# Shaping a minibinder against a clostridial protein

A phenylalanine in a loop, with arginines and lysines nearby, gives this site its character. The target is a C_GCAxxG_C_C family protein from Clostridium, possibly one domain of it, and the binder is a helical minibinder of 91 residues. All structures and binding changes here come from computation, not from experiment.

Target sequence: MNAKKEVSIRKISEDAENLFRGGFFCSEALISSIRSNFELDIPEEIISMASGFPVGIGRSKCLCGAVSGGVMALGLFFGRTKQGDPKVEKNLELAKELHDWFKEANGKNALCCRILTKEFDMASGAHKEQCIHFTGMVAGKVAEIIVRELNLVNTDTLVTV

Starting binder sequence: SGNTPEDRADEAEYVRLMRAASRISDRIEDGEPVSREEVRLLRRLINRMFRAMDRLMARNADDKARGARVFFKKQDILTVRHVLRDWLRQQ

Folding the sequences together gives this model.
């Protein structure tokens, strides 16, 4: 798979948030932002694989769709397509890194949509703003992992003076 | 389109109805007992919320930003309806 060698992690995060605001859910927005920013030559239909994960897997309020979308995005780069291919071990390590990081980074030590949104007045929409923020946060972390593992360039860190 | 008195009224109705609906749906999710009257009320609240959002979008069909916000409000209504439907299946 060919990926663009230079990306802006900040742009990837912002694009994921804006895709969510525009009508995608977290998992879909995350895949779409990664696909477009790395200029992956894969069909747009890959986004449909993420469409069942929103609202904690089909509204069950289980695993946060930002996490499931992030794991799927890592799979685009580090997953396997052949039985017995041992590269799956690396993908599982990176998935665990994302998983553990999200629990700590979200301030709630949790992965479940129900726990992450429990405190909010649903009528206020604050739960949705948190979900958008988590989507951007996870998109950024996923991009960071990709850039690190493939020795790519994050243009956010280039000297501007 | 934009911020007419009718638009504000429909948005305020959604907020009021969702607060009422959430009190019932949260108890269902927590495994607390709910009465048949509360279930009937929840069903009516769900239907009224959809109608409020439909009216809002009928007046604002060309407003993409509002369309996205209404889409997500409808998804929250659908989540509440999912809770009710699961409860009904277990009765």
């Amino acid at each position: 798979m060919n990926a663009k060698k230079e990306v802006s992690i900040r742009k990837i995060s912002e694009d994921a948030e804006n895709l969510f605001r525009g009508g995608f859910f977290c998992s879909e927005a995350l895949i779409s932002s990664i696909r477009s920013n790395f200029e992956l030559d894969i069909p747009e239909e890959i986004i449909s694989m993420a469409s069942g994960f929103p609202v904690g897997i089909g509204r069950s309020k289980c695993l946060c769709g930002a996490v499931s979308g992030g794991v799927m995005a890592l799979g685009l780069f580090f997953g396997r397509t052949k039985q017995g291919d041992p590269k799956v071990e690396k993908n599982l390590e990176l998935a665990k890194e994302l998983h553990d990081w999200f629990k700590e980074a979200n301030g709630k030590n949790a992965l479940c949509c129900r726990i992450l949104t429990k405190e909010f007045d649903m009528a206020s929409g604050a739960h949705k703003e948190q979900c958008i923020h988590f989507t951007g946060m996870v998109a950024g972390k996923v991009a960071e992992i990709i850039v690190r593992e493939l020795n790519l360039v994050n243009t956010d860190t280039l000297v501007t003076v | 389109s934009g911020n007419t008195p009718e638009d504000r009224a429909d948005e305020a109705e959604y907020v009021r109805l969702m607060r009422a609906a959430s009190r019932i749906s949260d108890r269902i999710e927590d495994g607390e007992p709910v009465s048949r009257e509360e279930v009937r009320l929840l069903r009516r609240l769900i239907n009224r919320m959809f109608r409020a959002m439909d009216r809002l979008m009928a007046r604002n069909a060309d407003d993409k930003a509002r369309g996205a916000r209404v889409f997500f409000k409808k998804q929250d209504i659908l989540t509440v309806r999912h809770v009710l439907r699961d409860w009904l299946r277990q009765q």

The binder's first and third helices face the site, where that phenylalanine is the target's Phe25. Each variant makes one replacement in the reference, meaning the best design so far, and is compared with it. The starting binder is the first reference.

## 1. Position 71

What does F71L do in the third helix? It is predicted to be tolerated, with no clear gain, so the reference stays.

The binder's Phe71 rests against the target's Phe25, whereas leucine makes no lasting contact. Binder Phe72 also trades the target's Gly23 and Phe25 for Arg21, and Ala68 leaves the target's Gly22, while binder Thr79 and Val80 reach the target's Met122. The new contacts may offset the lost ones.

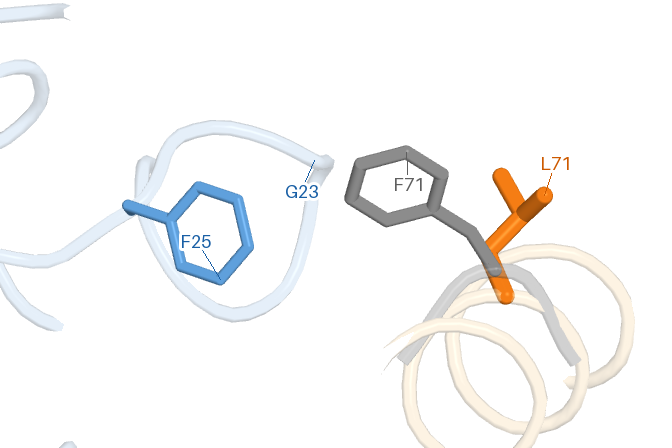
F71L beside the target's Gly23 and Phe25, with the old side chain gray, the new one orange and target residues blue. Dashes in these pictures mark polar contacts in a single prediction; the text counts only contacts that most of the models share.

## 2. Position 18

How does M18N fare in the first helix? The modelled interaction gets much weaker, and the replacement is dropped.

The binder's Met18 lies against the target's Met122 and Ala123. The variant cannot be placed reliably, but short, polar asparagine is probably a poor partner for those nonpolar side chains.

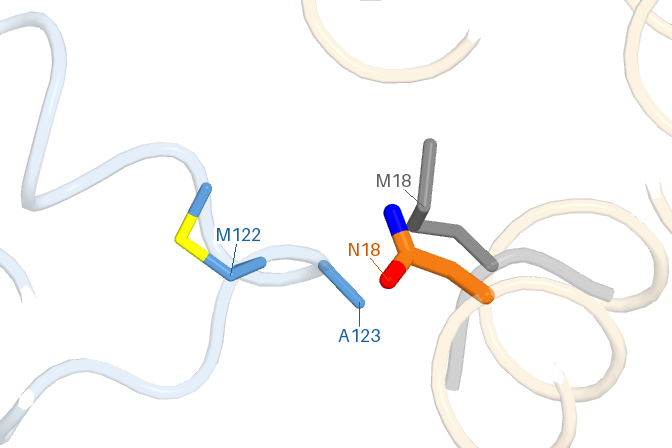
M18N with the target's Met122 and Ala123.

## 3. Position 29

What follows from E29L in the first helix? It is expected to reduce affinity and is not kept.

The binder's Glu29 lies along the target's Lys61 and forms a salt bridge with it. Leucine has no charge to offer, a likely cost, although the variant's binding position is too uncertain to confirm this.

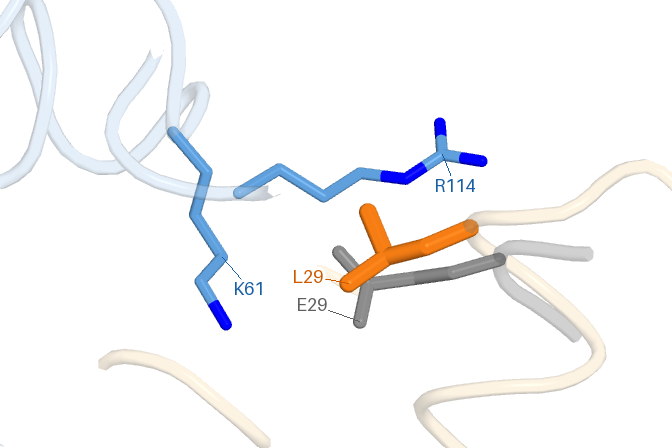
E29L with the target's Lys61 and Arg114.

## 4. Position 76

Can threonine stand in for aspartate in the third helix, as D76T? The replacement is predicted to destabilize the complex severely, so Asp76 remains.

The binder's Asp76 touches the target's Met122, hydrogen-bonds to His127 and pairs with the charge of Lys128. No dependable arrangement emerges for the variant. Threonine can form hydrogen bonds but is neutral, suggesting that polarity alone is insufficient.

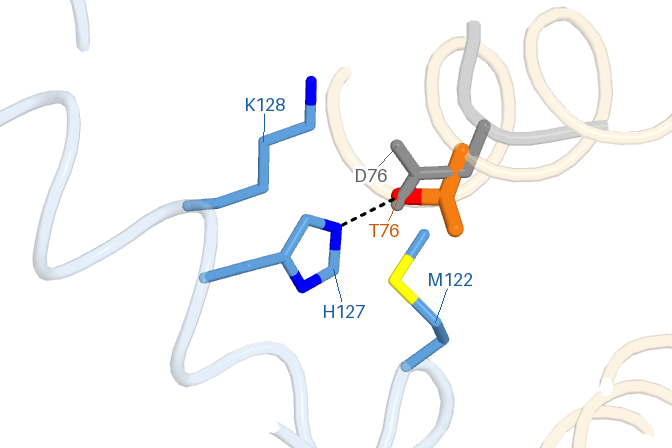
D76T with the target's Met122, His127 and Lys128.

## 5. Position 18

What about an aromatic ring, with M18Y? This is computed to be unfavorable, and the reference is unchanged.

The variant's placement is uncertain. Tyrosine offers nonpolar surface, but its rigid ring may fit the target's Met122 and Ala123 less readily than the binder's flexible methionine does.

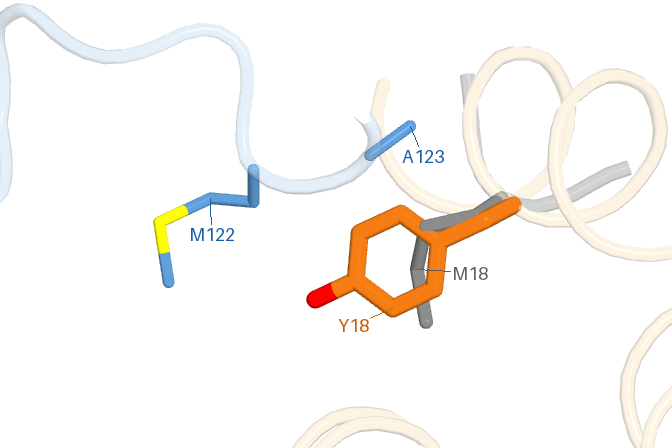
M18Y with the target's Met122 and Ala123.

## 6. Position 29

Does E29V suit the first helix? The modelled interaction gets weaker, so glutamate stays.

Like leucine, valine cannot form a salt bridge with the target's Lys61, and it too leaves the binding position unresolved. The shared result with side chains of different sizes points toward the missing charge.

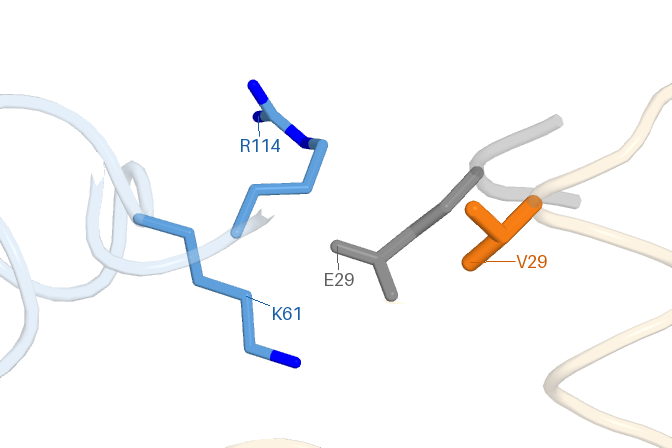
E29V with the target's Lys61 and Arg114.

## 7. Position 9

What does A9E do early in the first helix? Predicted affinity is essentially unchanged, and the replacement is not adopted.

Neither the binder's alanine nor the new glutamate holds a contact with the target. The added charge apparently has no partner within reach.

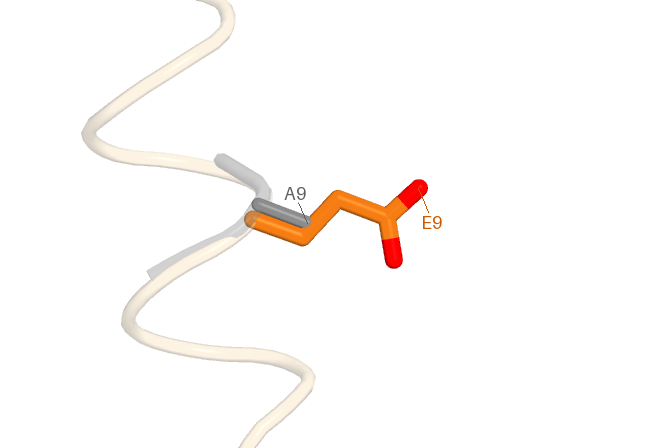
A9E, with no target residue close enough to be drawn.

## 8. Position 26

How does D26H affect the complex? This first-helix replacement is computed to be about neutral, leaving the reference in place.

The binder's Asp26 has no persistent target contact, and histidine only grazes the target's Phe120 and Met122. So light a touch probably contributes little.

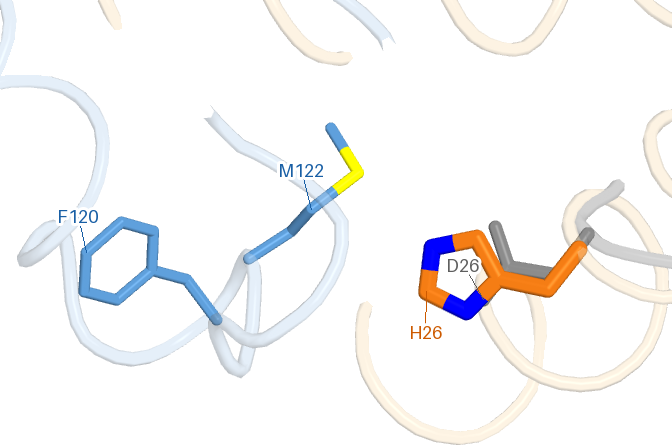
D26H with the target's Phe120 and Met122.

## 9. Position 30

What happens when D30F puts a ring on the first helix? It is predicted to be tolerated without improving binding, and is not carried forward.

The binder's Asp30 forms a salt bridge with the target's Lys118; phenylalanine instead leans on Lys118 and Arg114. Binder Thr79 also meets the target's Lys61, while binder Ala68 leaves the target's Gly22. Packing against long basic side chains may make up for the lost charge pair.

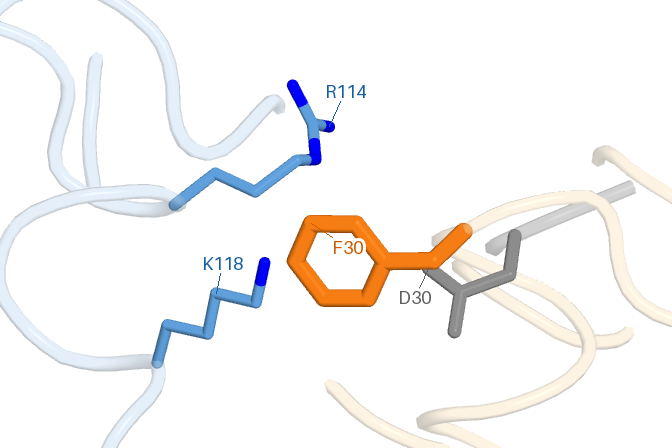
D30F with the target's Arg114 and Lys118.

## 10. Position 76

What does reversing a charge with D76R do? It is expected to reduce affinity sharply and is discarded.

The variant has no trustworthy bound structure. Arginine would put a bulky positive group where the binder's aspartate engages the target's His127 and Lys128, plausibly replacing attraction with repulsion.

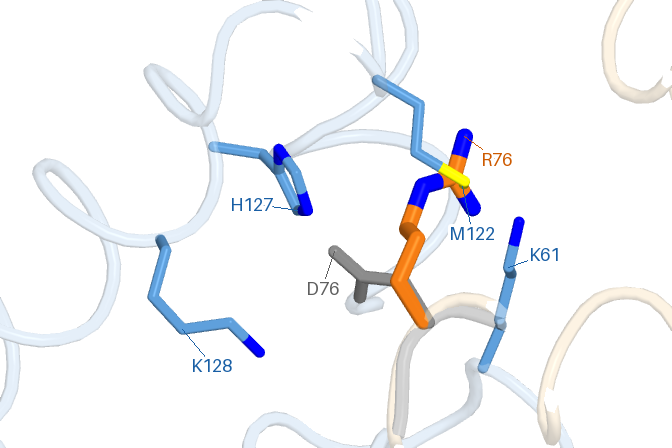
D76R laid onto the earlier design's pose, with the target's Lys61, Met122, His127 and Lys128.

## 11. Position 75

How does Q75D fare in the third helix? The modelled interaction gets much stronger, and this variant becomes the reference.

The binder's Gln75 rests on the target's Phe25 and hydrogen-bonds to Arg59. Aspartate keeps the Phe25 contact while forming salt bridges with the target's Arg59 and Lys128. Binder Val80 also settles against the target's Met122. The gain most likely comes from placing a negative charge within reach of both basic residues.

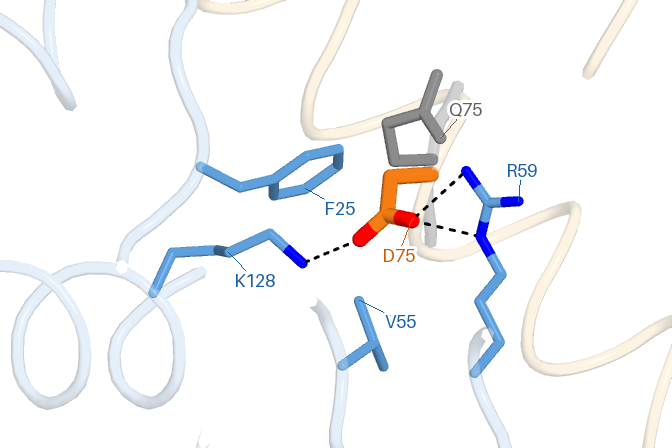
Q75D with the target's Phe25, Val55, Arg59 and Lys128.

## 12. Position 76

With Asp75 in place, what does D76L do? It is predicted to be highly damaging, so Asp76 is retained.

In the reference, binder Asp76 packs against the target's Met122 and His127, with a hydrogen bond to His127 and a salt bridge to Lys128. Leucine can supply neither bond, and the variant's placement is unreliable. Threonine, arginine and leucine all lack the carboxylate, which appears necessary even with another acid next door.

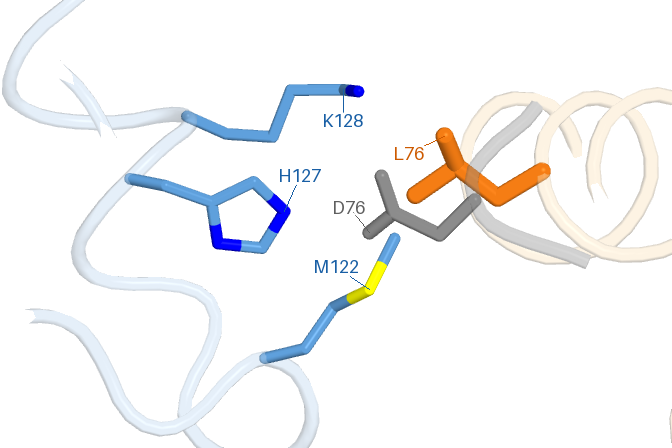
D76L laid onto the earlier design's pose, with the target's Met122, His127 and Lys128.

## 13. Position 30

Does lengthening an acid with D30E matter? It is computed to be unfavorable and is set aside.

In this reference's model, binder Asp30 holds no steady target contact, and glutamate makes none either. The contacts do not explain the decline.

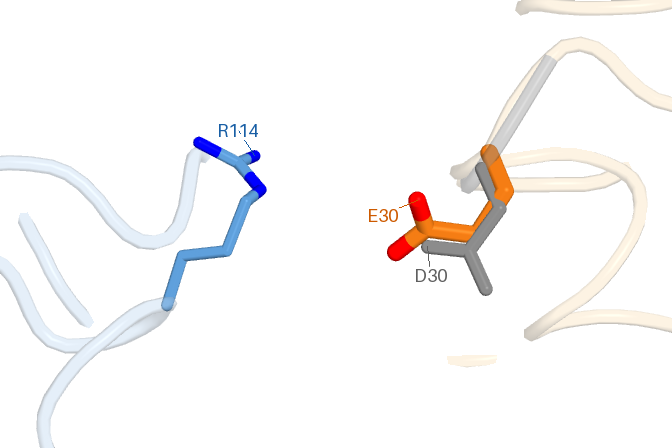
D30E with the target's Arg114.

## 14. Position 72

What comes of exchanging rings in the third helix, with F72H? The replacement is predicted to stabilize the complex, and the reference now carries both Q75D and F72H.

The binder's Phe72 packs against the target's Phe20, Gly23, Phe25 and Lys128. Histidine keeps all of these but Gly23, which binder Phe71 picks up. It adds a hydrogen bond to the backbone of the target's Phe20, and a backbone hydrogen bond links it with Lys128. A polar ring seems to suit this spot because it can both pack and hydrogen-bond.

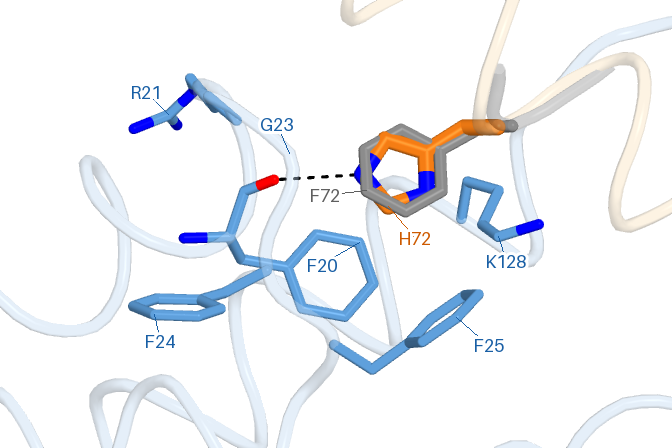
F72H with the target's Phe20, Arg21, Gly23, Phe24, Phe25 and Lys128.

## 15. Position 71

How does F71N fare beside the new histidine? The modelled interaction gets far weaker, and Phe71 stays.

The binder's Phe71 covers the target's Gly23 and Phe25; asparagine holds neither. Binder His72 loses its Phe25 packing and its backbone hydrogen bond with Lys128, and binder Arg19 loses its packing on the target's Ala123. New contacts, including binder His72 with the target's Arg21 and binder Val15 with Ala123, apparently fail to compensate. In this reference, the ring may help seat its neighbor.

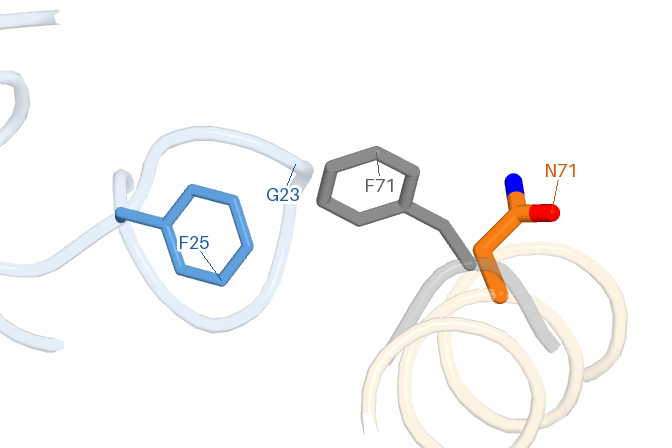
F71N with the target's Gly23 and Phe25.

## 16. Position 68

What does a longer side chain do in the third helix, with A68M? It is expected to reduce affinity greatly and is not kept.

Methionine touches the target's Gly22, just as the binder's alanine does. However, binder His72 loses its Phe25 packing and Lys128 backbone hydrogen bond, and gains a hydrogen bond to the backbone of the target's Arg21. Binder Asp75 and Thr79 gain hydrogen bonds with the target's Arg59. The extra bulk may nudge the helix into a less favorable position.

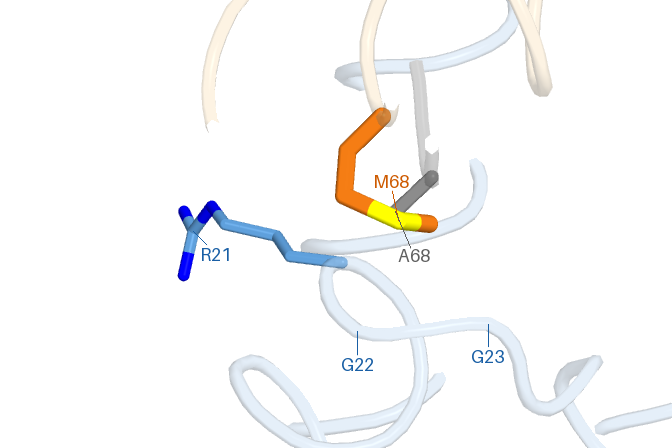
A68M with the target's Arg21, Gly22 and Gly23.

## 17. Position 18

Can arginine take methionine's place, as M18R? It is computed to be strongly unfavorable, so the reference stands.

Arginine still lies against the target's Met122 and Ala123. Yet binder Asp76 loses its packing on Met122, and binder His72 loses its backbone hydrogen bond with the target's Lys128. Together with asparagine and tyrosine, this suggests that the patch prefers a side chain that is both flexible and nonpolar.

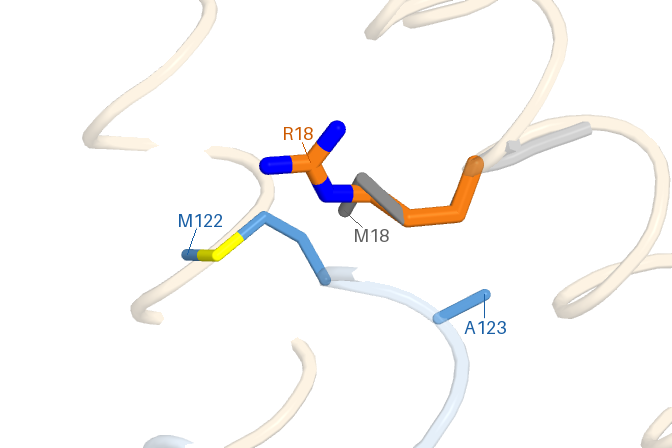
M18R with the target's Met122 and Ala123.

## 18. Position 71

What does F71L do alongside His72 and Asp75? Here it is predicted to be very damaging, and it is not adopted.

Leucine keeps neither of Phe71's contacts with the target's Gly23 and Phe25. As with asparagine, binder His72 loses its Phe25 packing and Lys128 backbone hydrogen bond, while binder Asp75 and Thr79 gain hydrogen bonds with the target's Arg59. The same replacement is neutral in the starting binder, so the newer arrangement seems to depend more on Phe71. These variants cannot tell whether Q75D, F72H or both create that dependence.

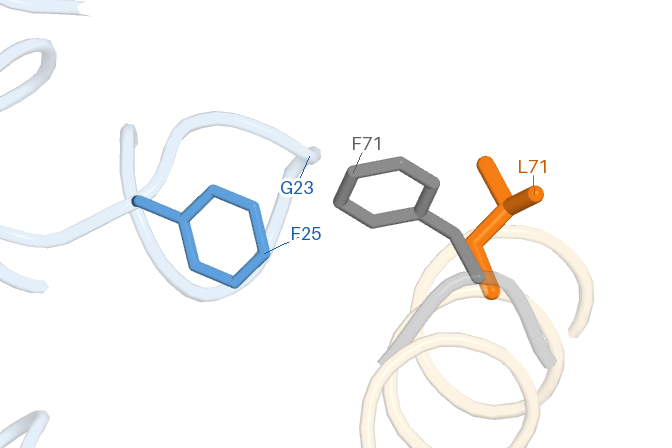
F71L with the target's Gly23 and Phe25.

## What this target wants

The best design carries Q75D and F72H. It is predicted to bind far better than the starting binder, with a confidently modelled interface.

Final binder sequence: SGNTPEDRADEAEYVRLMRAASRISDRIEDGEPVSREEVRLLRRLINRMFRAMDRLMARNADDKARGARVFHKKDDILTVRHVLRDWLRQQ

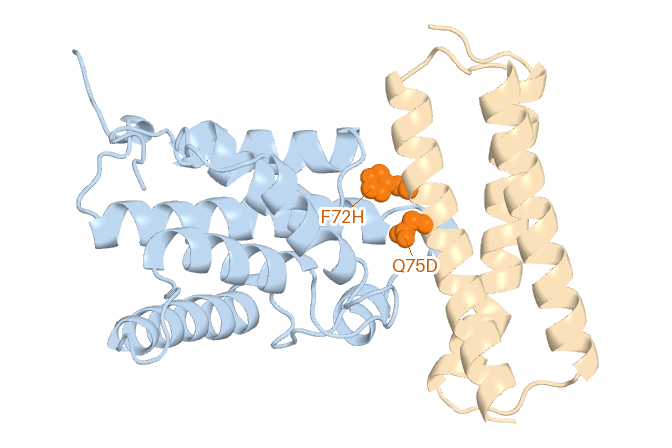
The final complex, with the target pale blue, the binder pale orange and the side chains that differ from the start as orange spheres.

The predictions favor an interface centered on the binder's third helix. Short acids suit binder positions 75 and 76, the first pairing with the target's Arg59 and Lys128, the second engaging His127 and Lys128. Binder position 72 prefers histidine, which packs and also hydrogen-bonds to the backbone of the target's Phe20. Beside it, position 71 needs phenylalanine over the target's Gly23 and Phe25, and position 68 does better with a small residue against Gly22.

On the binder's first helix, the predictions favor methionine at 18 against the target's Met122 and Ala123, and glutamate at 29, which pairs with the target's Lys61 and Arg114 in the final model. Binder Asp30 pairs with the target's Lys118 there, though that contact comes and goes. Positions 9 and 26 tolerate the replacements tried, without benefit.

The models argue against removing the acids at binder positions 29 and 76, lengthening the one at 30, adding bulk at 68, or putting polar or rigid side chains at 18. They also caution that a replacement tolerated in one design, such as F71L, can become costly once nearby residues change.